# Substitutions in a nanobody designed against pantetheine-phosphate adenylyltransferase

The target was pantetheine-phosphate adenylyltransferase from an unclassified Mesosutterella.

Target sequence: MKPVRAVYPGTFDPFTLGHRDILERAAGLFSHVTVAVAESTLKKTLFSAQERAALAEGEIKGISNADVRIFRGLLRDFVLQEGYGAIVRGIRGVSDFSYEVQMAGVNRMLVPEAETLFLMTQPSFEFVTSSSVREIGSLGGSLEGFVSESVARAVRAKFGRGESSVCCEQR

Starting nanobody, numbered sequentially: EVQLVESGGGQVETGGSLRLSCQASGSGTDGIAMAWFRQRPGKEREFVATISTILNIPTYGSSVKGRFTISRDNAKSTVYLQMNSLKPEDTAVYYCYAVRFEDFSWGQGTQVTVSS

This is the structural model for those sequences.
Amino acid sequence: MKPVRAVYPGTFDPFTLGHRDILERAAGLFSHVTVAVAESTLKKTLFSAQERAALAEGEIKGISNADVRIFRGLLRDFVLQEGYGAIVRGIRGVSDFSYEVQMAGVNRMLVPEAETLFLMTQPSFEFVTSSSVREIGSLGGSLEGFVSESVARAVRAKFGRGESSVCCEQR
Amino acid sequence: EVQLVESGGGQVETGGSLRLSCQASGSGTDGIAMAWFRQRPGKEREFVATISTILNIPTYGSSVKGRFTISRDNAKSTVYLQMNSLKPEDTAVYYCYAVRFEDFSWGQGTQVTVSS
């Protein structure tokens, strides 16, 4: 049986603990997993593609069979060029299912060489999304439980909150 | 669009109990992920509890584990937070939070005050 290399594509704006959970699970099933950061998106992002990739790179350091790459253009072209046999998608809960099934159908038509696999996050991460991270960060809320401290610092910096300081201080 | 209404807050003595509820309404509330957060005086909003939509597995923040119990009634699109053995440090505004795919909603919050 051939070892299978998998791709985990997404925007990752930013990479969350839920994303890391999916990556860890995928890394246990496949010979290698690439976190593939999409450069092109129709949505405005908080972080640039380079920033999103760098944040993900910091989070995968303990996973020896994983890497991070940025891809431009169509996912199918990246998958075919690099020879991935599997496309990994995360399912947090019921509300993800409709969208992810539709995307899997599209990928089957465009990239029949690769199988889409759904991996479920731990139940504790069901509410953990990049959009929640951006919302909570914009409100100055705690990001504990959503992202690593390193990613939390980057999010706070984007909203002009920086490292924590004593009111009226400081330095 | 999902709307969240919290209720059940109030004042209670140390060691007492309260039960919070949060009802989600609007289109697409079946299987919506819901959680409780709180904001203590002078602190950042923090996670309290959630219950998964697929397996109904609860998860708790470390400061409330063993004292709080989350449950849900799917027919009513409602989650409950049973808060027992309350301490003064549990005094906070408690917020309901819901996520559906990329969308999210917060409730207006309900005040819980635990007196010594």

All structures and binding outcomes described here were predicted by computation, and none was measured.

## The CDR2 and CDR3 loops

The first candidate placed isoleucine at the binder's Thr53 and threonine at Val99. Thr53 had hydrogen-bonded to target Glu126, while Val99 only grazed the target near Phe127. The pair rendered the binder far less potent in predicted binding. No reliable complex emerged; loss of the Thr53 hydroxyl was a plausible cause, although neither substitution was tested alone.

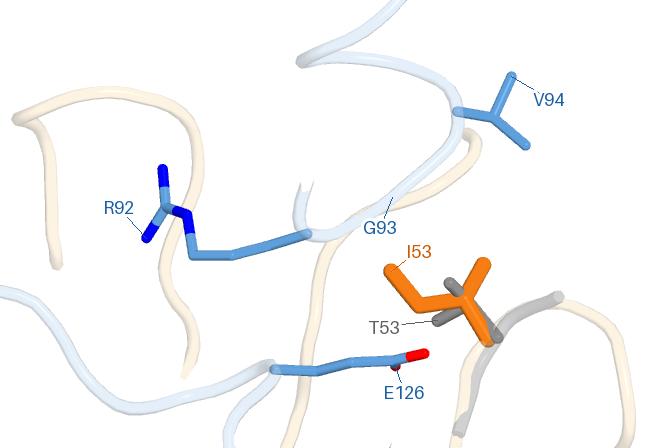
Isoleucine (orange) in place of Thr53 (gray), with target Arg92, Gly93, Val94 and Glu126 in blue. In every panel, a dashed line is a polar contact in that particular model; a bond that most other predictions lack is treated as absent in the text.

The next candidate carried leucine in place of Arg100 and tyrosine in place of Glu102. Arg100 had rested on target Ser95, and Glu102 had formed a salt bridge with target Lys43 and a backbone hydrogen bond to target Ser131. In this variant, predicted recognition was much poorer. The binder could not be placed with confidence, perhaps because the acidic side chain was gone.

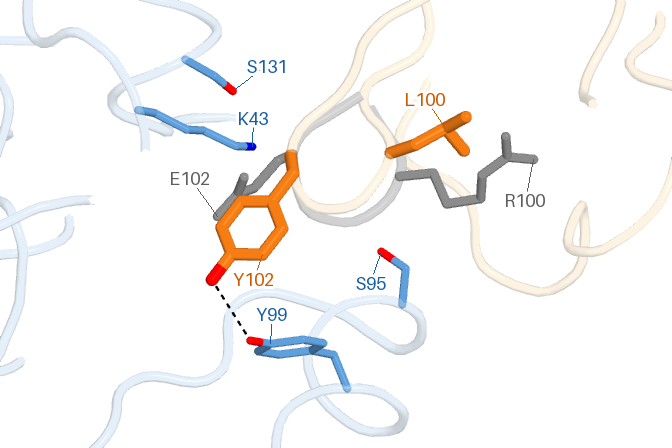
Leucine at 100 and tyrosine at 102, with target Lys43, Ser95, Tyr99 and Ser131.

Aspartate in place of Thr53 and asparagine in place of Ile54 altered the CDR2 residues lying against target Glu126 and Val94, respectively. The prediction flagged a possible large loss of affinity. The binding geometry was unresolved, but aspartate may have repelled Glu126, and asparagine offered less nonpolar surface.

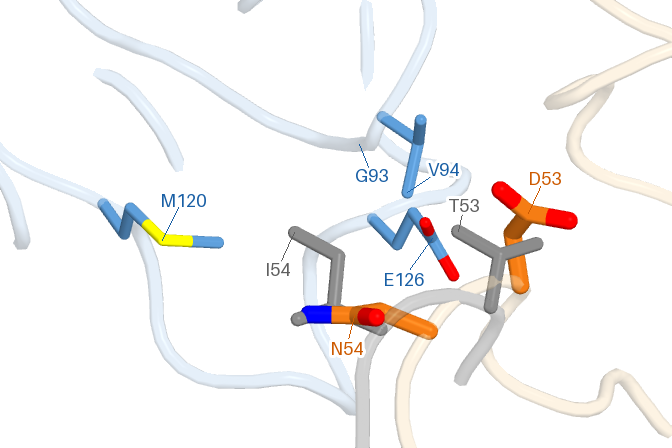
Aspartate at 53 and asparagine at 54, with target Val94, Met120 and Glu126.

Lysine in place of Ser52, which adjoined target Pro123, was combined with leucine in place of Arg100, the neighbour of target Ser95. The combination appeared highly detrimental to predicted binding. No dependable pose was found. Lysine may have been too long for the site, though Leu100, shared with an earlier unfavourable candidate, could also have contributed.

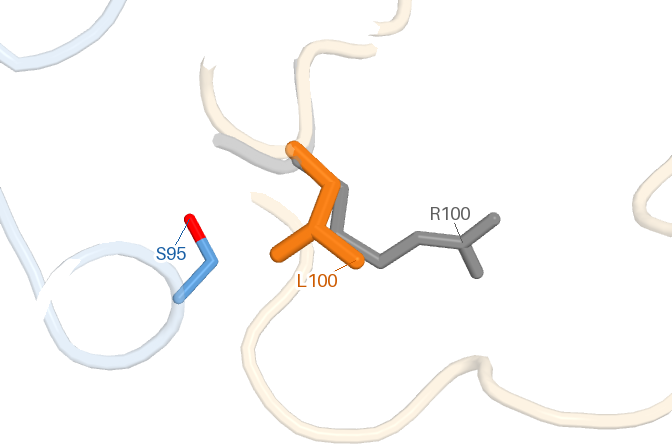
Leucine at 100 beside target Ser95, superimposed on the earlier design's pose.

Another candidate had lysine in place of Ala33 in CDR1 and aspartate in place of Ser52, residues that had touched target Glu126 and Pro123, respectively. It was predicted to be a much weaker binder than the best design so far. Its placement was uncertain, suggesting that larger, charged groups fitted poorly here, even with lysine near an acidic partner.

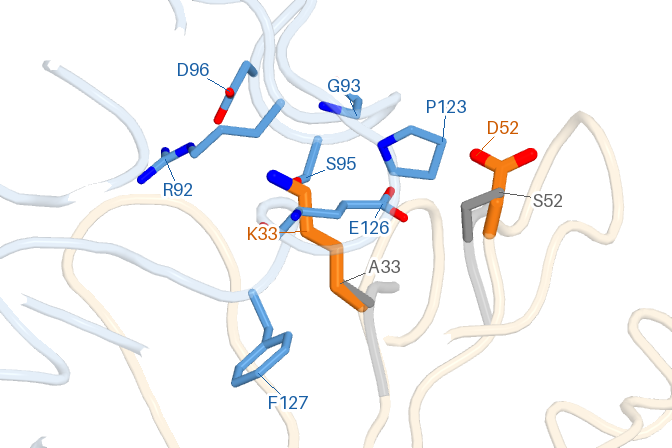
Lysine at 33 and aspartate at 52 on the earlier design's pose, with target Asp96, Pro123, Glu126 and Phe127.

Histidine was then tried in place of Arg100, next to target Ser95, with serine in place of Phe101. Phe101 had lain against target Asp96 and Tyr99, with backbone hydrogen bonds to target Arg92 and Ser95. Computed binding held about steady, and the starting design was retained. Both new residues made only glancing contact, which implied that neither original side chain was essential.

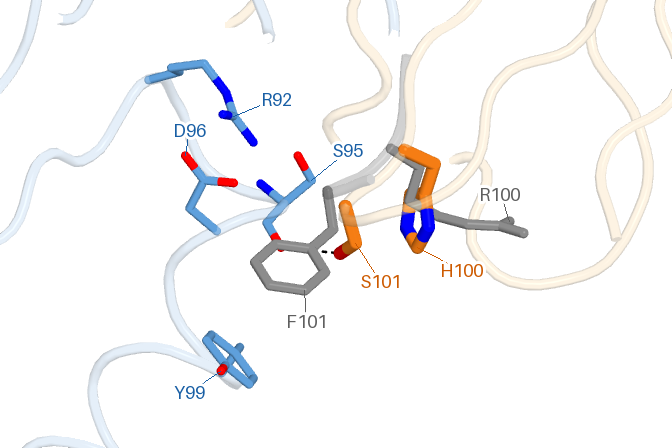
Histidine at 100 and serine at 101, with target Arg92, Ser95, Asp96 and Tyr99.

## The surface from target Arg92 to Glu135

In CDR1, leucine in place of Gly31 accompanied valine in place of Ala33. Gly31 had skimmed target Val94 and Ser95, and Ala33 had sat against target Glu126. These substitutions left the binder far less potent in modelled binding. No credible complex was obtained, possibly because the added bulk crowded the target or the loop needed glycine's flexibility.

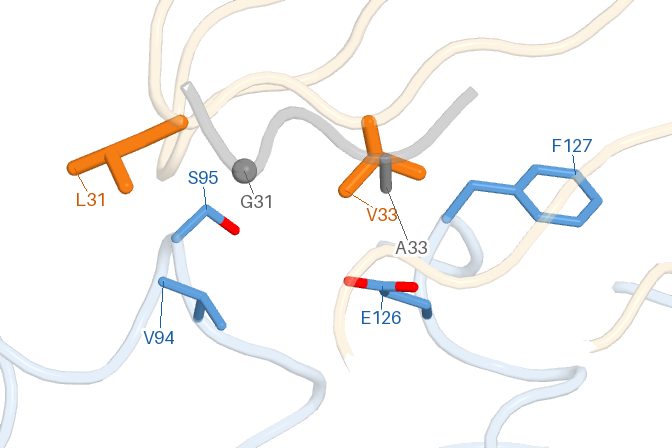
Leucine at 31 and valine at 33, with target Val94, Ser95, Glu126 and Phe127.

Tryptophan in place of Ser52, beside target Pro123, was paired with serine in place of Tyr97, which had contacted target Phe127 and hydrogen-bonded to target Ser132. Predicted recognition was poorer in this variant. Without a trustworthy pose, crowding at position 52 could not be distinguished from loss of the tyrosine contacts.

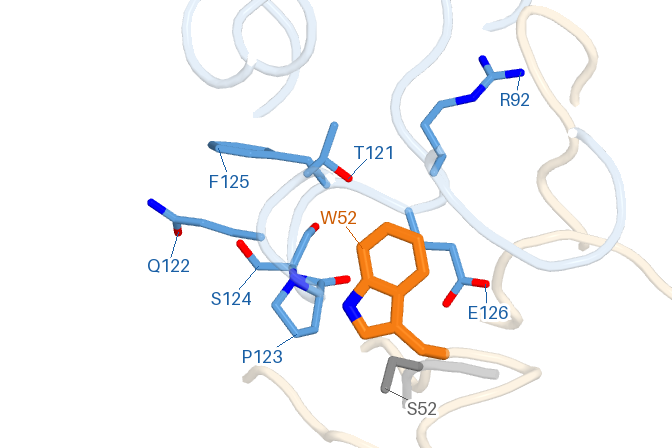
Tryptophan at 52 on the earlier design's pose, with target Arg92 and Thr121 through Glu126.

The following candidate had serine in place of Ala33, against target Glu126, and arginine in place of Phe101, against target Asp96 and Tyr99. Modelling flagged a possible affinity gain, and both substitutions were carried forward. Ser33 hydrogen-bonded to Glu126 and reached target Phe127. Arg101 kept the packing and formed salt bridges with target Asp96 and Glu100, despite approaching the positive target Arg92. Either the small hydroxyl or the charge pairing could have accounted for the gain.

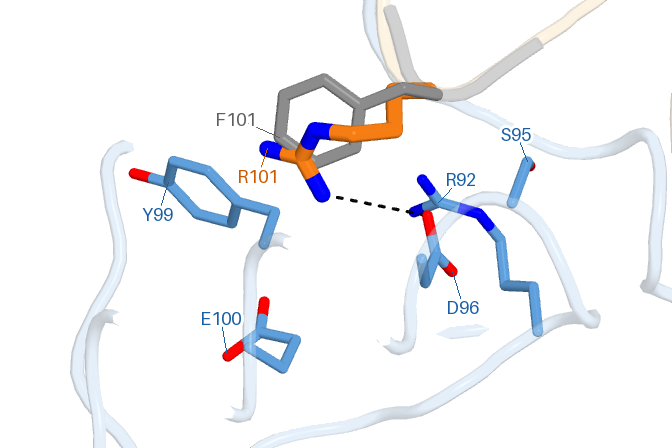
Arginine at 101, with target Arg92, Asp96, Tyr99 and Glu100.

On that background, tryptophan was introduced in place of Arg100, which touched target Ser95, and valine in place of Phe104, which lay on target Ser131 and Glu135. The pair appeared highly beneficial to predicted binding and was kept. Trp100 scarcely reached Ser95, and Val104 had the same partners as before. Arg101 lost both its proximity to target Arg92 and its salt bridge with target Glu100. Reduced repulsion may have helped, but the contacts did not explain so large a gain.

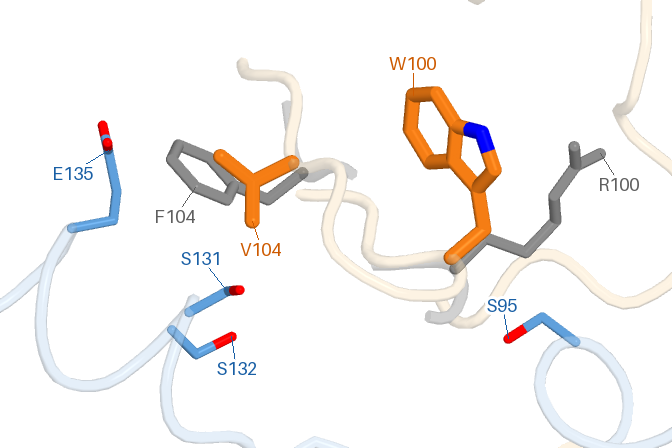
Tryptophan at 100 and valine at 104, with target Ser95, Ser131 and Glu135.

## CDR1 and CDR2 around target Glu126

Lysine in place of Ser33 was examined with phenylalanine in place of Ile54. Ser33 had hydrogen-bonded to target Glu126, and Ile54 by then rested on target Gly93 and Met120. This variant was a weaker predicted binder than the best design so far. Lys33 formed a salt bridge with target Asp96 but approached target Arg92, while Phe54 met target Val94 and Met120. Repulsion and lost hydrogen bonds, including the backbone bond from binder Arg101 to target Ser95, may have outweighed the new contacts.

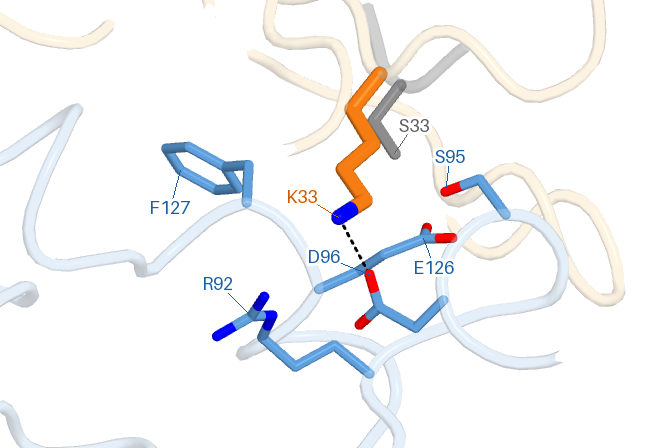
Lysine at 33, with target Arg92, Asp96, Glu126 and Phe127.

Next came aspartate in place of Ser33, the partner of target Glu126, and glutamate in place of Ile57, which lay on target Pro123. Computed binding worsened. Glu57 still touched Pro123 and CDR2 gained contacts, but Asp33 set a negative charge beside Glu126, and binder Arg101 again lost its bond to target Ser95. Exchanging a hydrogen bond for repulsion was a likely cost.

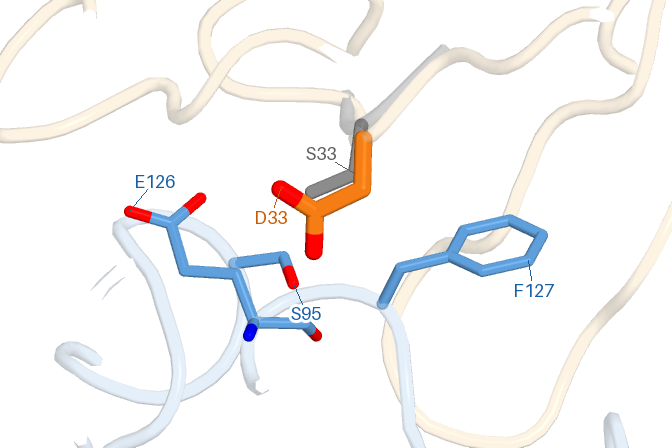
Aspartate at 33, with target Ser95, Glu126 and Phe127.

Leucine in place of Ser33 and valine in place of Thr53 changed residues that both hydrogen-bonded to target Glu126. Together they rendered the binder less potent in predicted binding. Packing and the backbone bond at position 53 survived, but the side-chain hydrogen bonds disappeared, as did the bond from binder Arg101 to target Ser95. The Glu126 carboxylate evidently might be better served by hydroxyl neighbours.

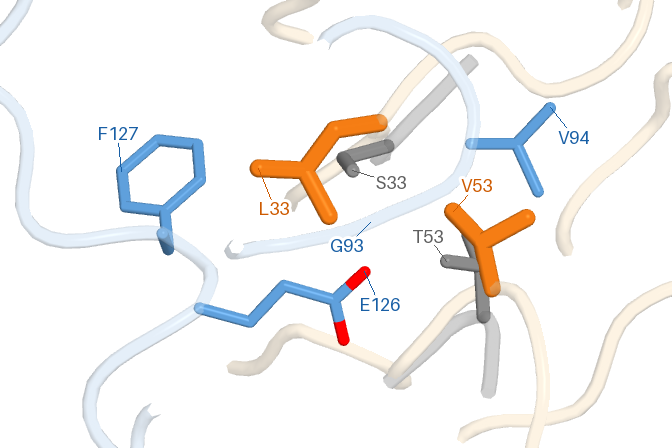
Leucine at 33 and valine at 53, with target Gly93, Val94, Glu126 and Phe127.

Serine was then used in place of both Ile54, against target Gly93 and Met120, and Thr59, against target Ser124. In the double-serine variant, modelled recognition was poorer. Ser54 merely brushed target Glu126 and Ser59 hardly reached Ser124, so the shorter side chains probably gave up useful packing.

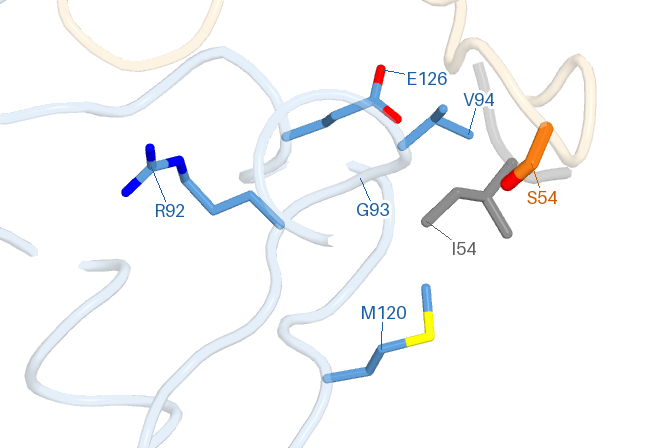
Serine at 54, with target Gly93, Met120 and Glu126.

## Target Phe127 and the adjoining helix

Valine in place of Ala35, which faced target Phe127, was combined with tryptophan in place of Val104, which faced target Ser131 and Glu135. The combination appeared beneficial to predicted binding and became the best design so far. Both positions kept their partners, and binder Arg101 gained a backbone hydrogen bond to target Arg92. Valine may have filled space beside Phe127; size alone was an unlikely explanation at 104, where a smaller residue had accompanied the previous gain.

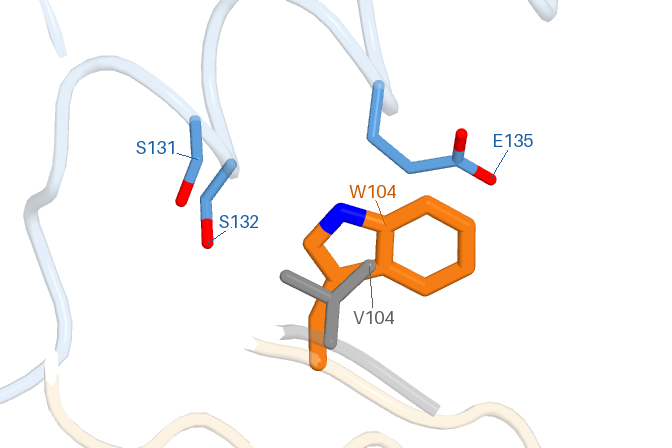
Tryptophan at 104, with target Ser131, Ser132 and Glu135.

A further candidate carried leucine in place of Val99 and asparagine in place of Glu102. Val99 now lay against target Phe127 and Thr129, while Glu102 had a salt bridge with target Arg92 and a backbone bond to target Ser131. The variant was expected to bind more weakly than the best design so far. Leu99 retained only Phe127, Asn102 just grazed Ser131, and binder Ser33 no longer rested on Phe127. The missing salt bridge or the looser packing could have been responsible.

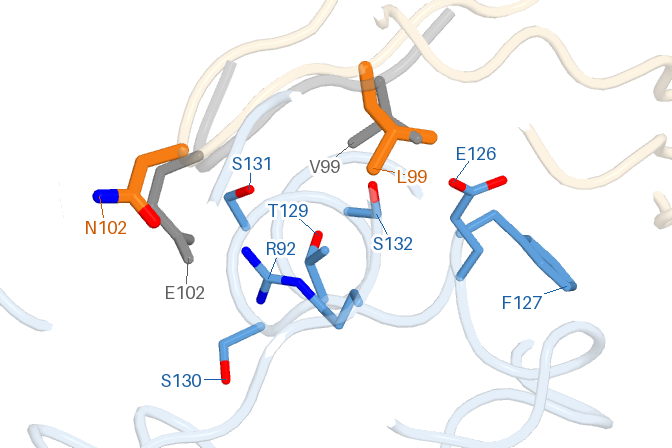
Leucine at 99 and asparagine at 102, with target Arg92, Phe127, Thr129 and Ser131.

Isoleucine in place of Thr50, a neighbour of target Phe127, was paired with leucine in place of Glu102, the partner of target Arg92 and Ser131. Predicted binding worsened sharply. No well-defined complex resulted, consistent with a need for Glu102, although the effect of Ile50 could not be separated.

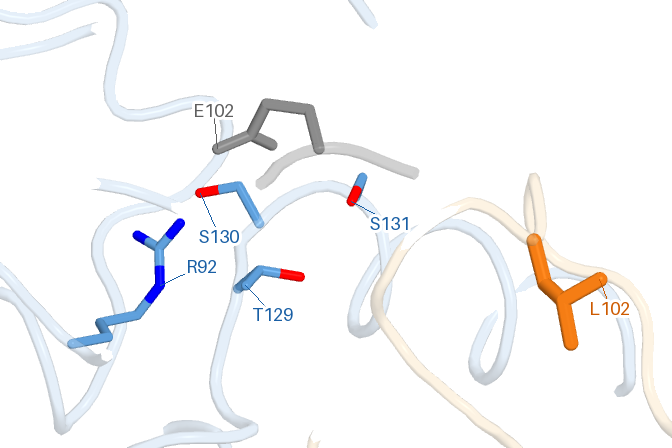
Leucine at 102 on the earlier design's pose, with target Arg92, Thr129, Ser130 and Ser131.

Isoleucine in place of Thr50 was also tried with threonine in place of Ser52, at the contacts with target Phe127 and Pro123, respectively. The pair made the binder far less potent in computed binding. Both new residues kept those partners, so the contacts left the loss unexplained; there may have been little room for extra bulk.

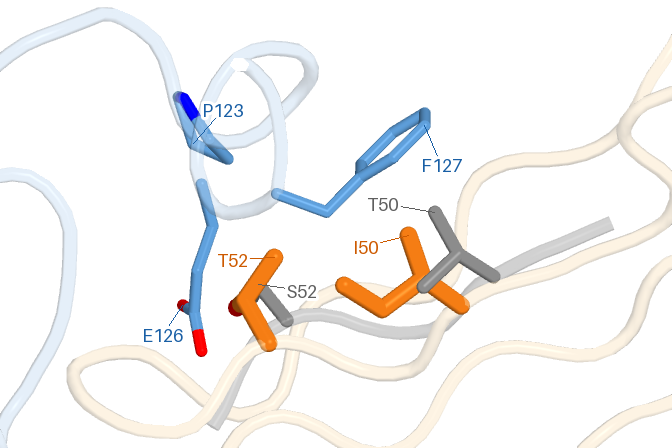
Isoleucine at 50 and threonine at 52, with target Pro123, Glu126 and Phe127.

## The whole interface

The best design overall carried Ser33, Val35, Trp100, Arg101 and Trp104. It had a confidently modelled interface and was predicted to bind far better than the starting nanobody.

Final sequence: EVQLVESGGGQVETGGSLRLSCQASGSGTDGISMVWFRQRPGKEREFVATISTILNIPTYGSSVKGRFTISRDNAKSTVYLQMNSLKPEDTAVYYCYAVWREDWSWGQGTQVTVSS

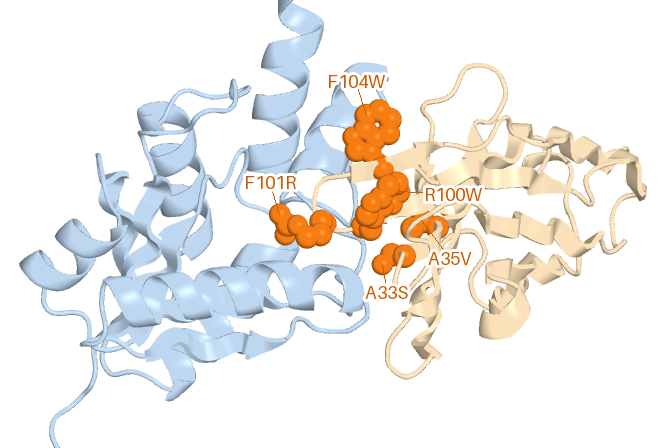
The final complex, with the target pale blue, the binder pale orange and side chains that differ from the start as orange spheres.

The predictions favoured small hydroxyl side chains at binder positions 33 and 53 for target Glu126, and glutamate at 102 for a basic target residue, ultimately Arg92. Target Phe127 was surrounded by binder Val35, Phe47, Thr50 and Val99, while binder Ser52 and Ile57 met target Pro123 and binder Ile54 covered target Gly93. Binder Arg45, Tyr97 and Trp106 added hydrogen bonds to target Ser142, Ser132 and Glu135, respectively. Binder positions 100, 101 and 104 accepted more varied chemistry, with tryptophan, arginine and tryptophan present in the best combination.

Because substitutions came in pairs, each preference remained an inference. On that basis, the predictions favoured avoiding residues larger than serine at binder positions 33 and 52, isoleucine at 50, loss of the hydroxyl at 53, small polar residues at 54, and removal of the negative charge at 102.